Designing a nanobody against a bacterial heavy-metal-associated domain

The target is a bacterial heavy-metal-associated domain-containing protein: MKELEIGVNGMNCGHCKMAVENELKDLSGVSNAEVSLEEKKVTVSLEDESLSVDKLYEAIEEAGFEPVK

The starting nanobody, numbered sequentially along its chain, is: QVQLVESGGGSVQAGGSLRLSCAASGTTFSDYDVGWFRQAPGKEREGVAALLRGGSIKYYADSVKGRFTVSLDNAKNTVYLQMNSLKPEDTALYYCAAEDLGNEVLVTEEKFAYWGQGTQVTVSA

Structure prediction before any mutation:
Amino acid sequence: MKELEIGVNGMNCGHCKMAVENELKDLSGVSNAEVSLEEKKVTVSLEDESLSVDKLYEAIEEAGFEPVK
Amino acid sequence: QVQLVESGGGSVQAGGSLRLSCAASGTTFSDYDVGWFRQAPGKEREGVAALLRGGSIKYYADSVKGRFTVSLDNAKNTVYLQMNSLKPEDTALYYCAAEDLGNEVLVTEEKFAYWGQGTQVTVSA
Repeated sequence: MKELEIGVNGMNCGHCKMAVENELKDLSGVSNAEVSLEEKKVTVSLEDESLSVDKLYEAIEEAGFEPVK
Repeated sequence: QVQLVESGGGSVQAGGSLRLSCAASGTTFSDYDVGWFRQAPGKEREGVAALLRGGSIKYYADSVKGRFTVSLDNAKNTVYLQMNSLKPEDTALYYCAAEDLGNEVLVTEEKFAYWGQGTQVTVSA
């Protein structure tokens, strides 16, 4: 299992945390996602090799926030 | 032509820290995916940490998470691997590798075209 850390702008509340985590967990190949509001990032745990960076970015944007690119 | 040179390896007791450096010539690391790999004697080479998408995404293998930190110094065009809480199992030859920016999240040997010669890290009990 591998972890990715992705910066996310605009998260400032518990609802923000849940929204980002839920969108990422809906992706095939993601086993977990945990937001740190303090560090302004999400840590994504991966099971599936086929997942792309663009898919991760899209999920964060669907939650309403801006991934740091 | 991209050239990578690792440095910072050495011997340390378990629980200690080391910082590895990877300096590049012929390119700018912010335009590349950069990975740290290691190979222990008798083992396959494994990806341990990486900076993907020019450093906007950090990747860690489970075996090193919470202990190793990867970072980029753009001014020096150098990638670092800070290794804390070192264990004897971390003993290996450590390699820096680079490739043009990709859309893949997986860090494997096959992804990377450019490699350094490696720097030895030895952690004694």

All structures here are computed, and every effect on binding is a prediction from the modelled interface, not a measurement.

What happens when the binder takes I57W, Y59N and L106K together? In CDR2, I57 rests against the target's L4, I6, V53 and Y57, and Y59 against its K2 and L4, while L106 in CDR3 touches its E49. Predicted affinity falls sharply. The variant has no reliable pose, and no single swap can be blamed, so the starting design remains the parent for the next variant.

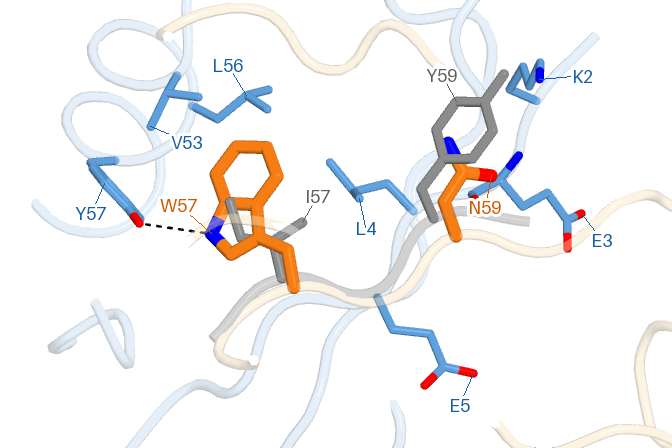
Binder swaps I57W and Y59N near target K2, L4, V53 and Y57, with old side chains gray, new ones orange and target residues blue. In every panel, a dashed line is a polar contact in that particular model; a bond that most other predictions lack is treated as absent in the text.

How about Y59G alone, removing the ring that lies against target K2 and L4? This is predicted to impair binding severely. No dependable pose emerges, probably because glycine leaves L4 uncovered and makes the binder's backbone more flexible.

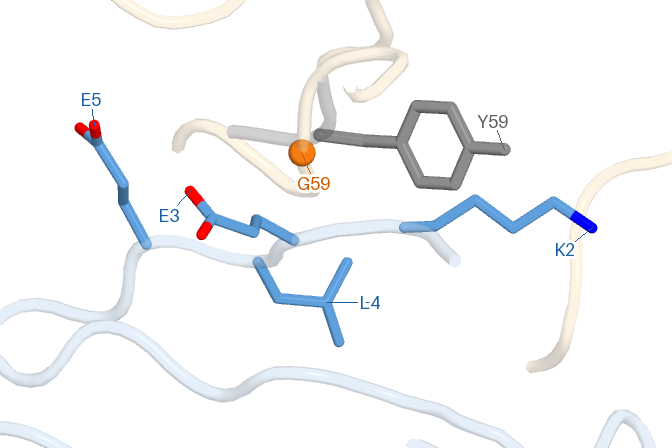
Y59G laid onto the parent's pose, near target K2, E3, L4 and E5.

What does R53Y do in CDR2, where the arginine touches target V53 and forms a salt bridge with target D54? Predicted affinity falls. Tyrosine contacts the target's V53 and Y57, but the bridge disappears, as does a hydrogen bond from binder S56 to target Y57. The added packing apparently does not cover those losses.

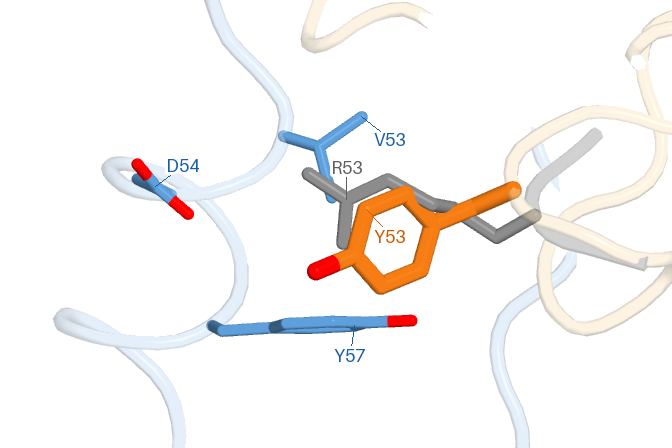
R53Y beside target V53, D54 and Y57.

And R53H with S56E and N103K? Besides R53's salt bridge, this involves S56, which bonds to target Y57 and touches K69, and CDR3's N103, which hydrogen-bonds to target V53 and D54. Predicted binding is about unchanged, and the parent stays. H53 leans on target V53 and Y57, E56 preserves serine's contacts, and K103 keeps only a backbone bond to V53. The contacts do not explain why losing the links to D54 costs so little.

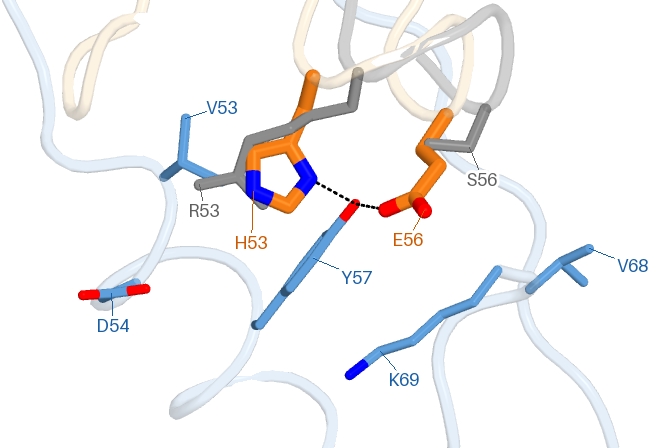
S56E and R53H near target V53, D54, Y57 and K69.

What about I57W by itself, at the spot surrounded by target L4, I6, V53 and Y57? Predicted affinity drops steeply, with no credible pose. Tryptophan is hydrophobic like isoleucine, but its broad, rigid rings are probably too large for this space.

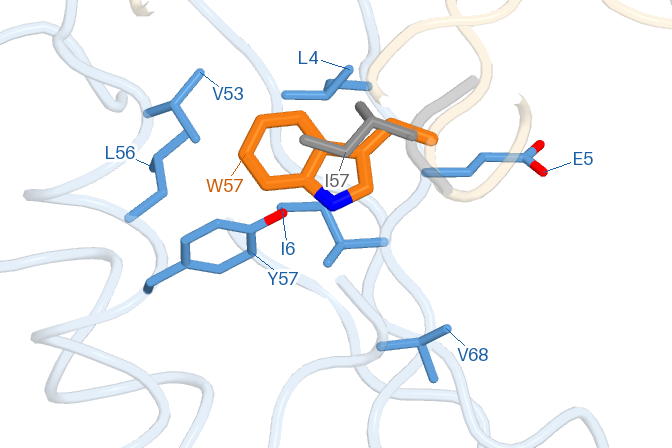
I57W among target L4, I6, V53 and Y57.

How does L106R fare, replacing the leucine next to target E49? The swap is predicted to improve binding, and this variant becomes the parent. Arginine still simply rests against E49, with no salt bridge seen. A positive charge near the glutamate may help, though the contacts alone do not show why.

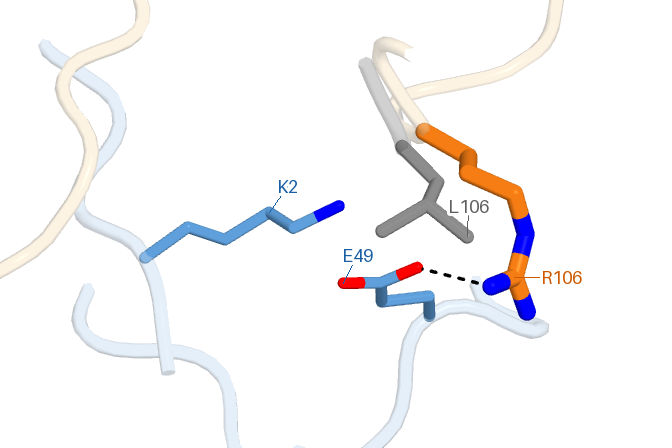
L106R near target K2 and E49.

What comes of combining R53D, K58R and V105L? R53 bridges to target D54, K58 in CDR2 pairs its backbone with target E5, and V105 in CDR3 sits against target L4, L46, E49, L51 and V53. Predicted affinity rises, and all three swaps carry forward. D53 touches target V53 and hydrogen-bonds to target Y57, which loses its bond to binder S56. R58 keeps the backbone pairing and adds a salt bridge to E5, while L105 trades E49 for S52. Better charge pairing and a fuller hydrophobic fit are plausible causes, but no swap is isolated.

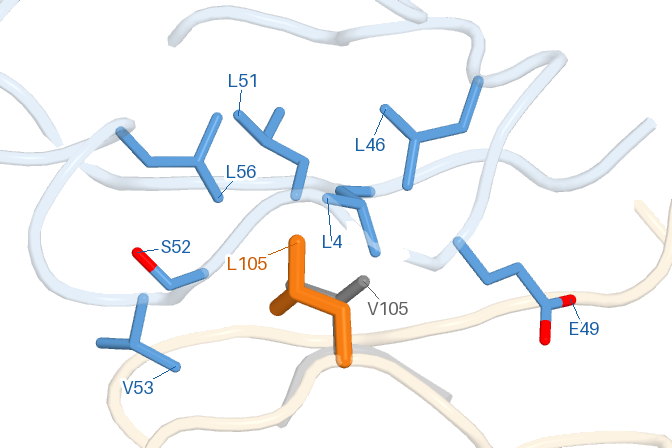
V105L among target L4, L46, L51, S52 and V53.

What if I57P puts proline against target L4, I6, V53 and Y57? Binding is predicted to suffer badly, and no convincing pose is found. Proline probably fills the space poorly and may distort the backbone right beside the binder's pairing with target E5.

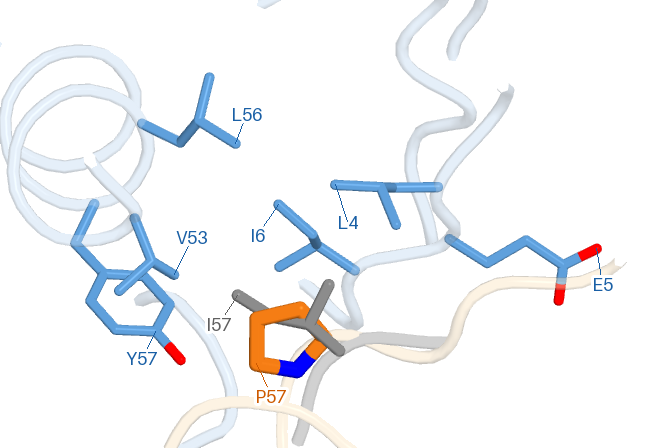
I57P near target L4, E5, I6, V53 and Y57.

Where do D53L, R58K and L105I lead? D53 bonds to target Y57, R58 bridges to target E5, and L105 nestles against target L4, L46, L51, S52 and V53. Predicted affinity falls a long way. L53 still packs but cannot hydrogen-bond, K58 keeps only the backbone pairing, and I105 contacts E49 in place of S52 and V53. Binder N103 also loses part of its hold on target V53 and D54. These losses probably add up.

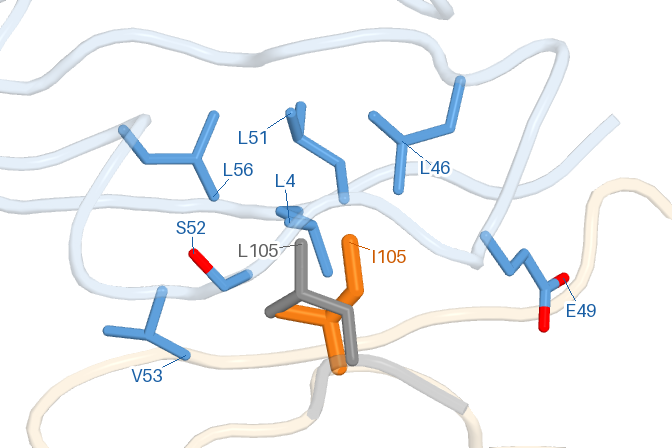
L105I among target L4, L46, E49, L51 and V53.

How does CDR3 respond to N103P, L105I and R106W? N103 bonds to target V53 and D54, L105 covers the patch around target L4 and L46, and R106 touches target E49. The set is predicted to impair binding greatly. P103 retains just a backbone bond to V53, I105 leaves L46 and gains a backbone bond to L51, and W106 moves to target S50, as does binder E104. Binder Y59 loses a hydrogen bond it makes to E49 in the parent. The loop seems to settle into a poorer fit.

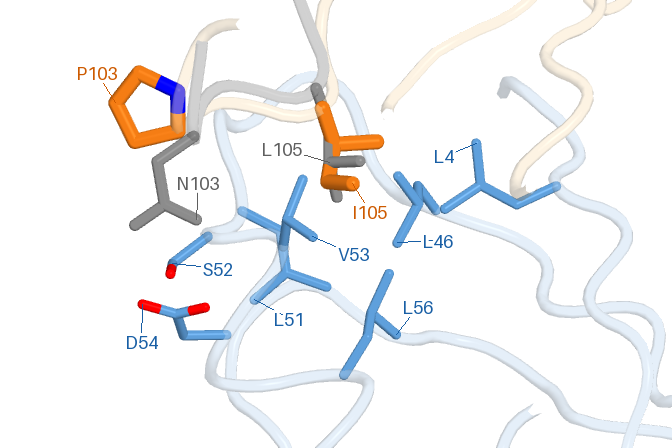
L105I and N103P near target L4, L46, L51, V53 and D54.

What about D53K, Y59K and L105P? D53 bonds to target Y57, Y59 contacts target K2, L4 and E49, and L105 covers the target's L4, L46 and L51. Predicted affinity plunges, and the variant has no trustworthy pose. Removing both a ring and a leucine from around L4 could be responsible, though the effects cannot be separated.

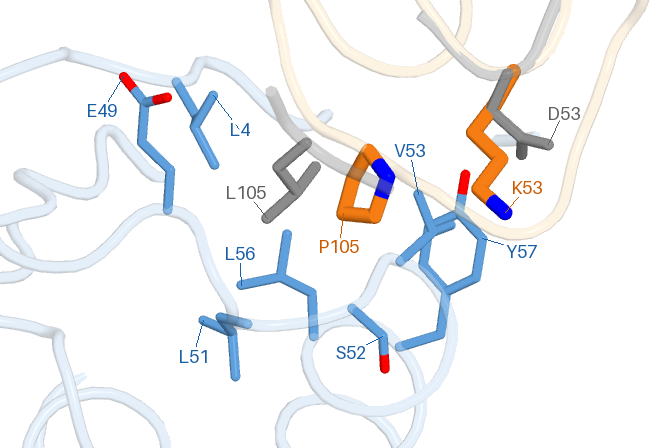
L105P and D53K laid onto the parent's pose, near target L4, L51, V53 and Y57.

What is the effect of S56N, Y59L and N103V? S56 touches target K69, Y59 lies on target K2 and L4 while bonding to E49, and N103 holds target V53 and D54. Binding is predicted to weaken greatly. N56 still touches K69, L59 contacts M1 and L4 without the E49 bond, and V103 keeps only its backbone bond to V53. New backbone bonds from CDR3 to target L51 and E49 apparently fail to make up for the missing polar side chains.

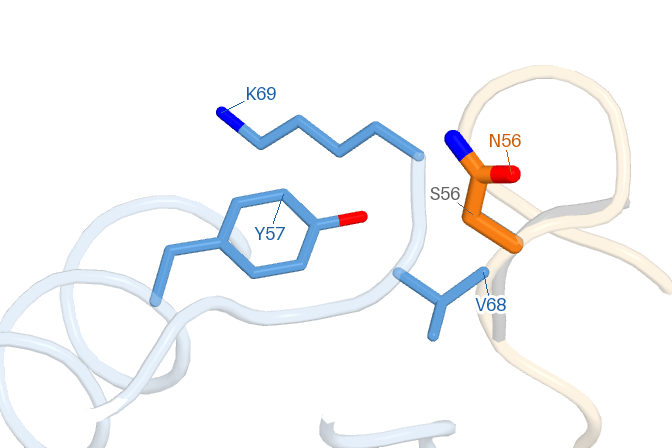
S56N near target Y57, V68 and K69.

How do Y59R, G102N and N103S work together? Y59 contacts target K2, L4 and E49, G102 grazes target V53, and N103 bonds to V53 and D54. Predicted affinity falls. R59 forms a salt bridge with E49, bonds to the backbone of target M1 and E3, and rests on M1 and L4, although binder Y60 and D62 lose their backbone bonds to E3 and M1. N102 finds no stable partner and S103 only brushes the target, so the cost may lie in CDR3.

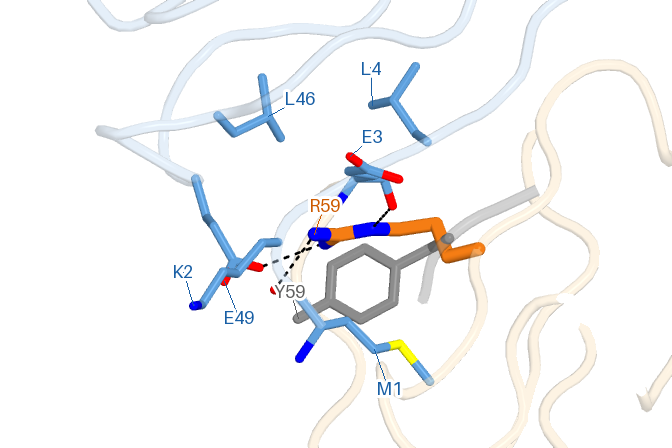
Y59R near target M1, E3, L4 and E49.

And Y59R with S56Y and K111R instead? Y59 again starts against target K2, L4 and E49, S56 touches only target K69, and K111 in CDR3 has no lasting contact. This combination is predicted to improve binding and becomes the parent. R59 makes the same exchange of contacts as before, while Y56 spreads across target Y57, P67, V68 and K69. Binder G54 gains a backbone bond to K69, binder V107 reaches target M1, and R111 remains out of contact. The broader packing, with N103 intact, may explain the difference, though no swap earns sole credit.

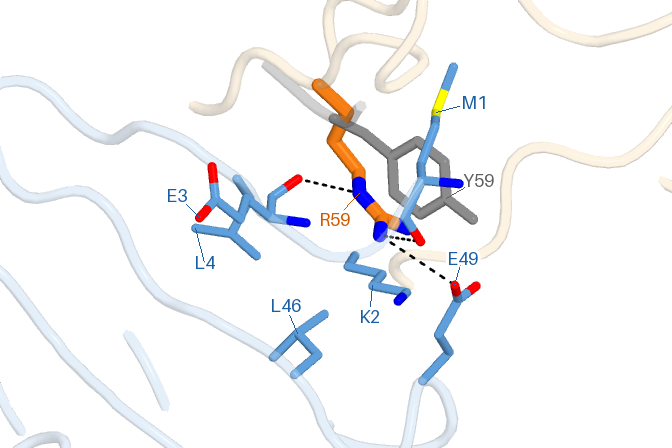
Y59R alongside target M1, K2, E3, L4 and E49.

What does I57L do, moving just one branch of the side chain that meets target L4, I6, V53 and Y57? It is predicted to impair binding. Leucine keeps the other contacts but loses V53, suggesting that this site reads shape as well as hydrophobicity.

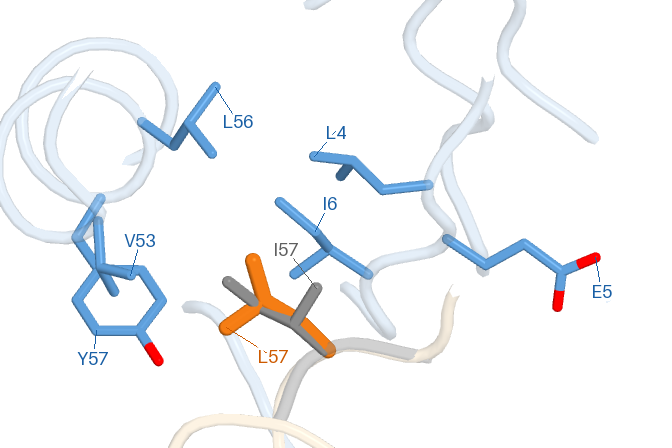
I57L among target L4, I6, V53 and Y57.

What follows from G55D, I57A and L105N? G55 skims target K69, I57 fills the space beside target L4 and I6, and L105 lies against target L4, L46, L51, V53 and L56. Predicted affinity falls heavily, with no reliable pose. Shrinking one hydrophobic anchor and making the other polar is a likely cause, though D55 may contribute.

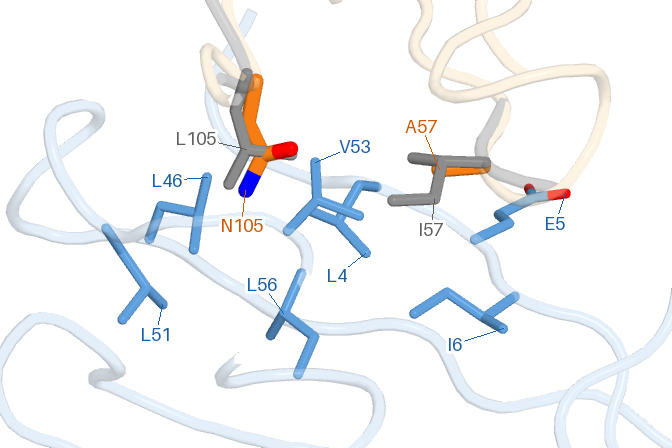
L105N and I57A laid onto the parent's pose, near target L4, I6, L46 and V53.

How about Y56F, R58Y and R59E? Y56 covers target Y57 and P67 through K69, while R58 and R59 bridge to target E5 and E49. Binding is predicted to be much weaker. F56 keeps the same packing, but Y58 loses the E5 bridge. E59 pairs with target K2 yet sits near the like charge of E49, and the arginine's bonds to the target backbone are gone. Poorer charge matching is the likeliest explanation.

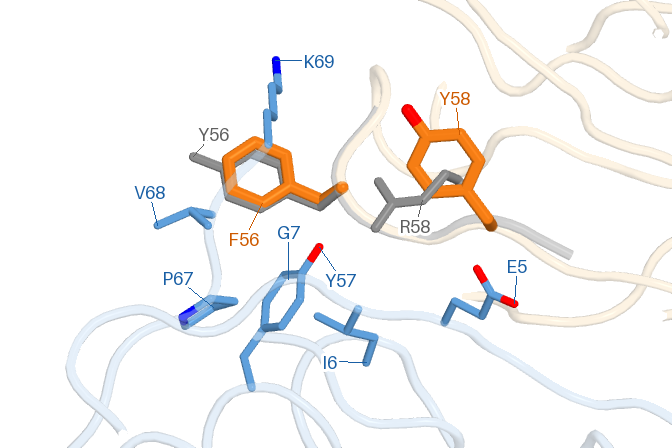
Y56F and R58Y near target E5, Y57, P67, V68 and K69.

What happens with G54Y, Y56E and E104F? G54 bonds through its backbone to target K69, Y56 lies on the target's Y57 and C-terminal residues, and E104 in CDR3 only grazes target V53. Predicted affinity drops sharply, and no dependable pose appears. Glutamate at 56 was tolerated in an earlier combination, but here it removes a packed ring, and the two new aromatics may crowd their loops.

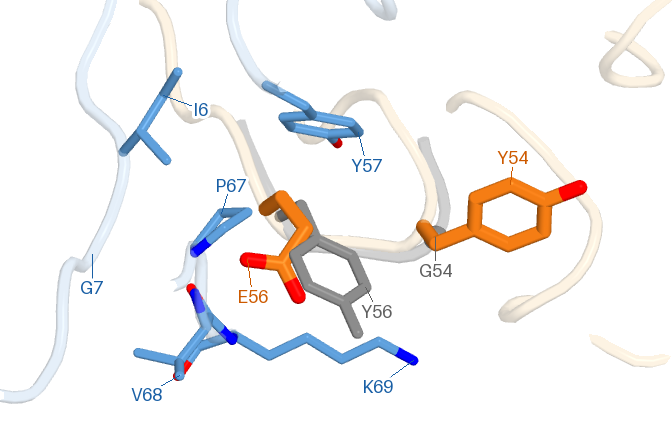
Y56E and G54Y laid onto the parent's pose, near target Y57, P67, V68 and K69.

The best design overall carries R53D, S56Y, K58R, Y59R, V105L, L106R and K111R. It has a confidently modelled interface and is predicted to bind far better than the start: QVQLVESGGGSVQAGGSLRLSCAASGTTFSDYDVGWFRQAPGKEREGVAALLDGGYIRRYADSVKGRFTVSLDNAKNTVYLQMNSLKPEDTALYYCAAEDLGNELRVTEERFAYWGQGTQVTVSA

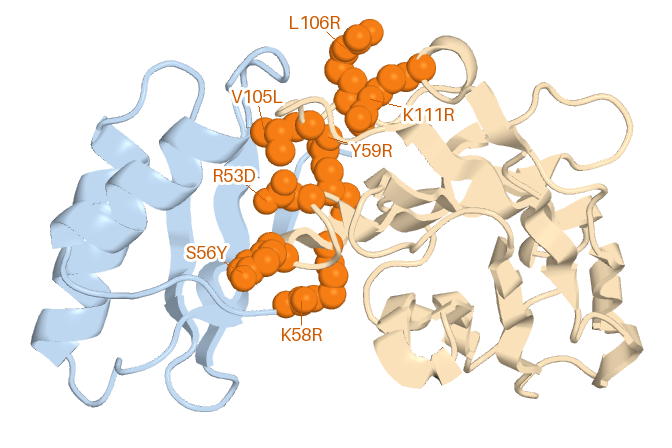
The final complex, with the target pale blue, the binder pale orange and side chains that differ from the start as orange spheres.

The predictions favor a binder that covers the target's hydrophobic surface around L4 and V53 with well-fitted aliphatic side chains. Isoleucine at binder position 57 has the clearest support, since tryptophan, proline and even leucine each do worse alone. Leucine at 105 covers the adjoining L46, L51 and L56, and a ring at 56 spans the target's Y57 and C-terminus.

Around that core, the predictions favor arginines at binder positions 58 and 59 to pair with target E5 and E49, aspartate at 53 to bond with target Y57, and asparagine at 103 to hold target V53 and D54. Those preferences, like the ones at 56 and 105, come from combined swaps and are less certain, whereas arginine at 106 helps on its own. The changes to avoid are reshaping position 57, stripping 59 to glycine and, more tentatively, putting proline in the contact loops or a negative charge beside the target's E49.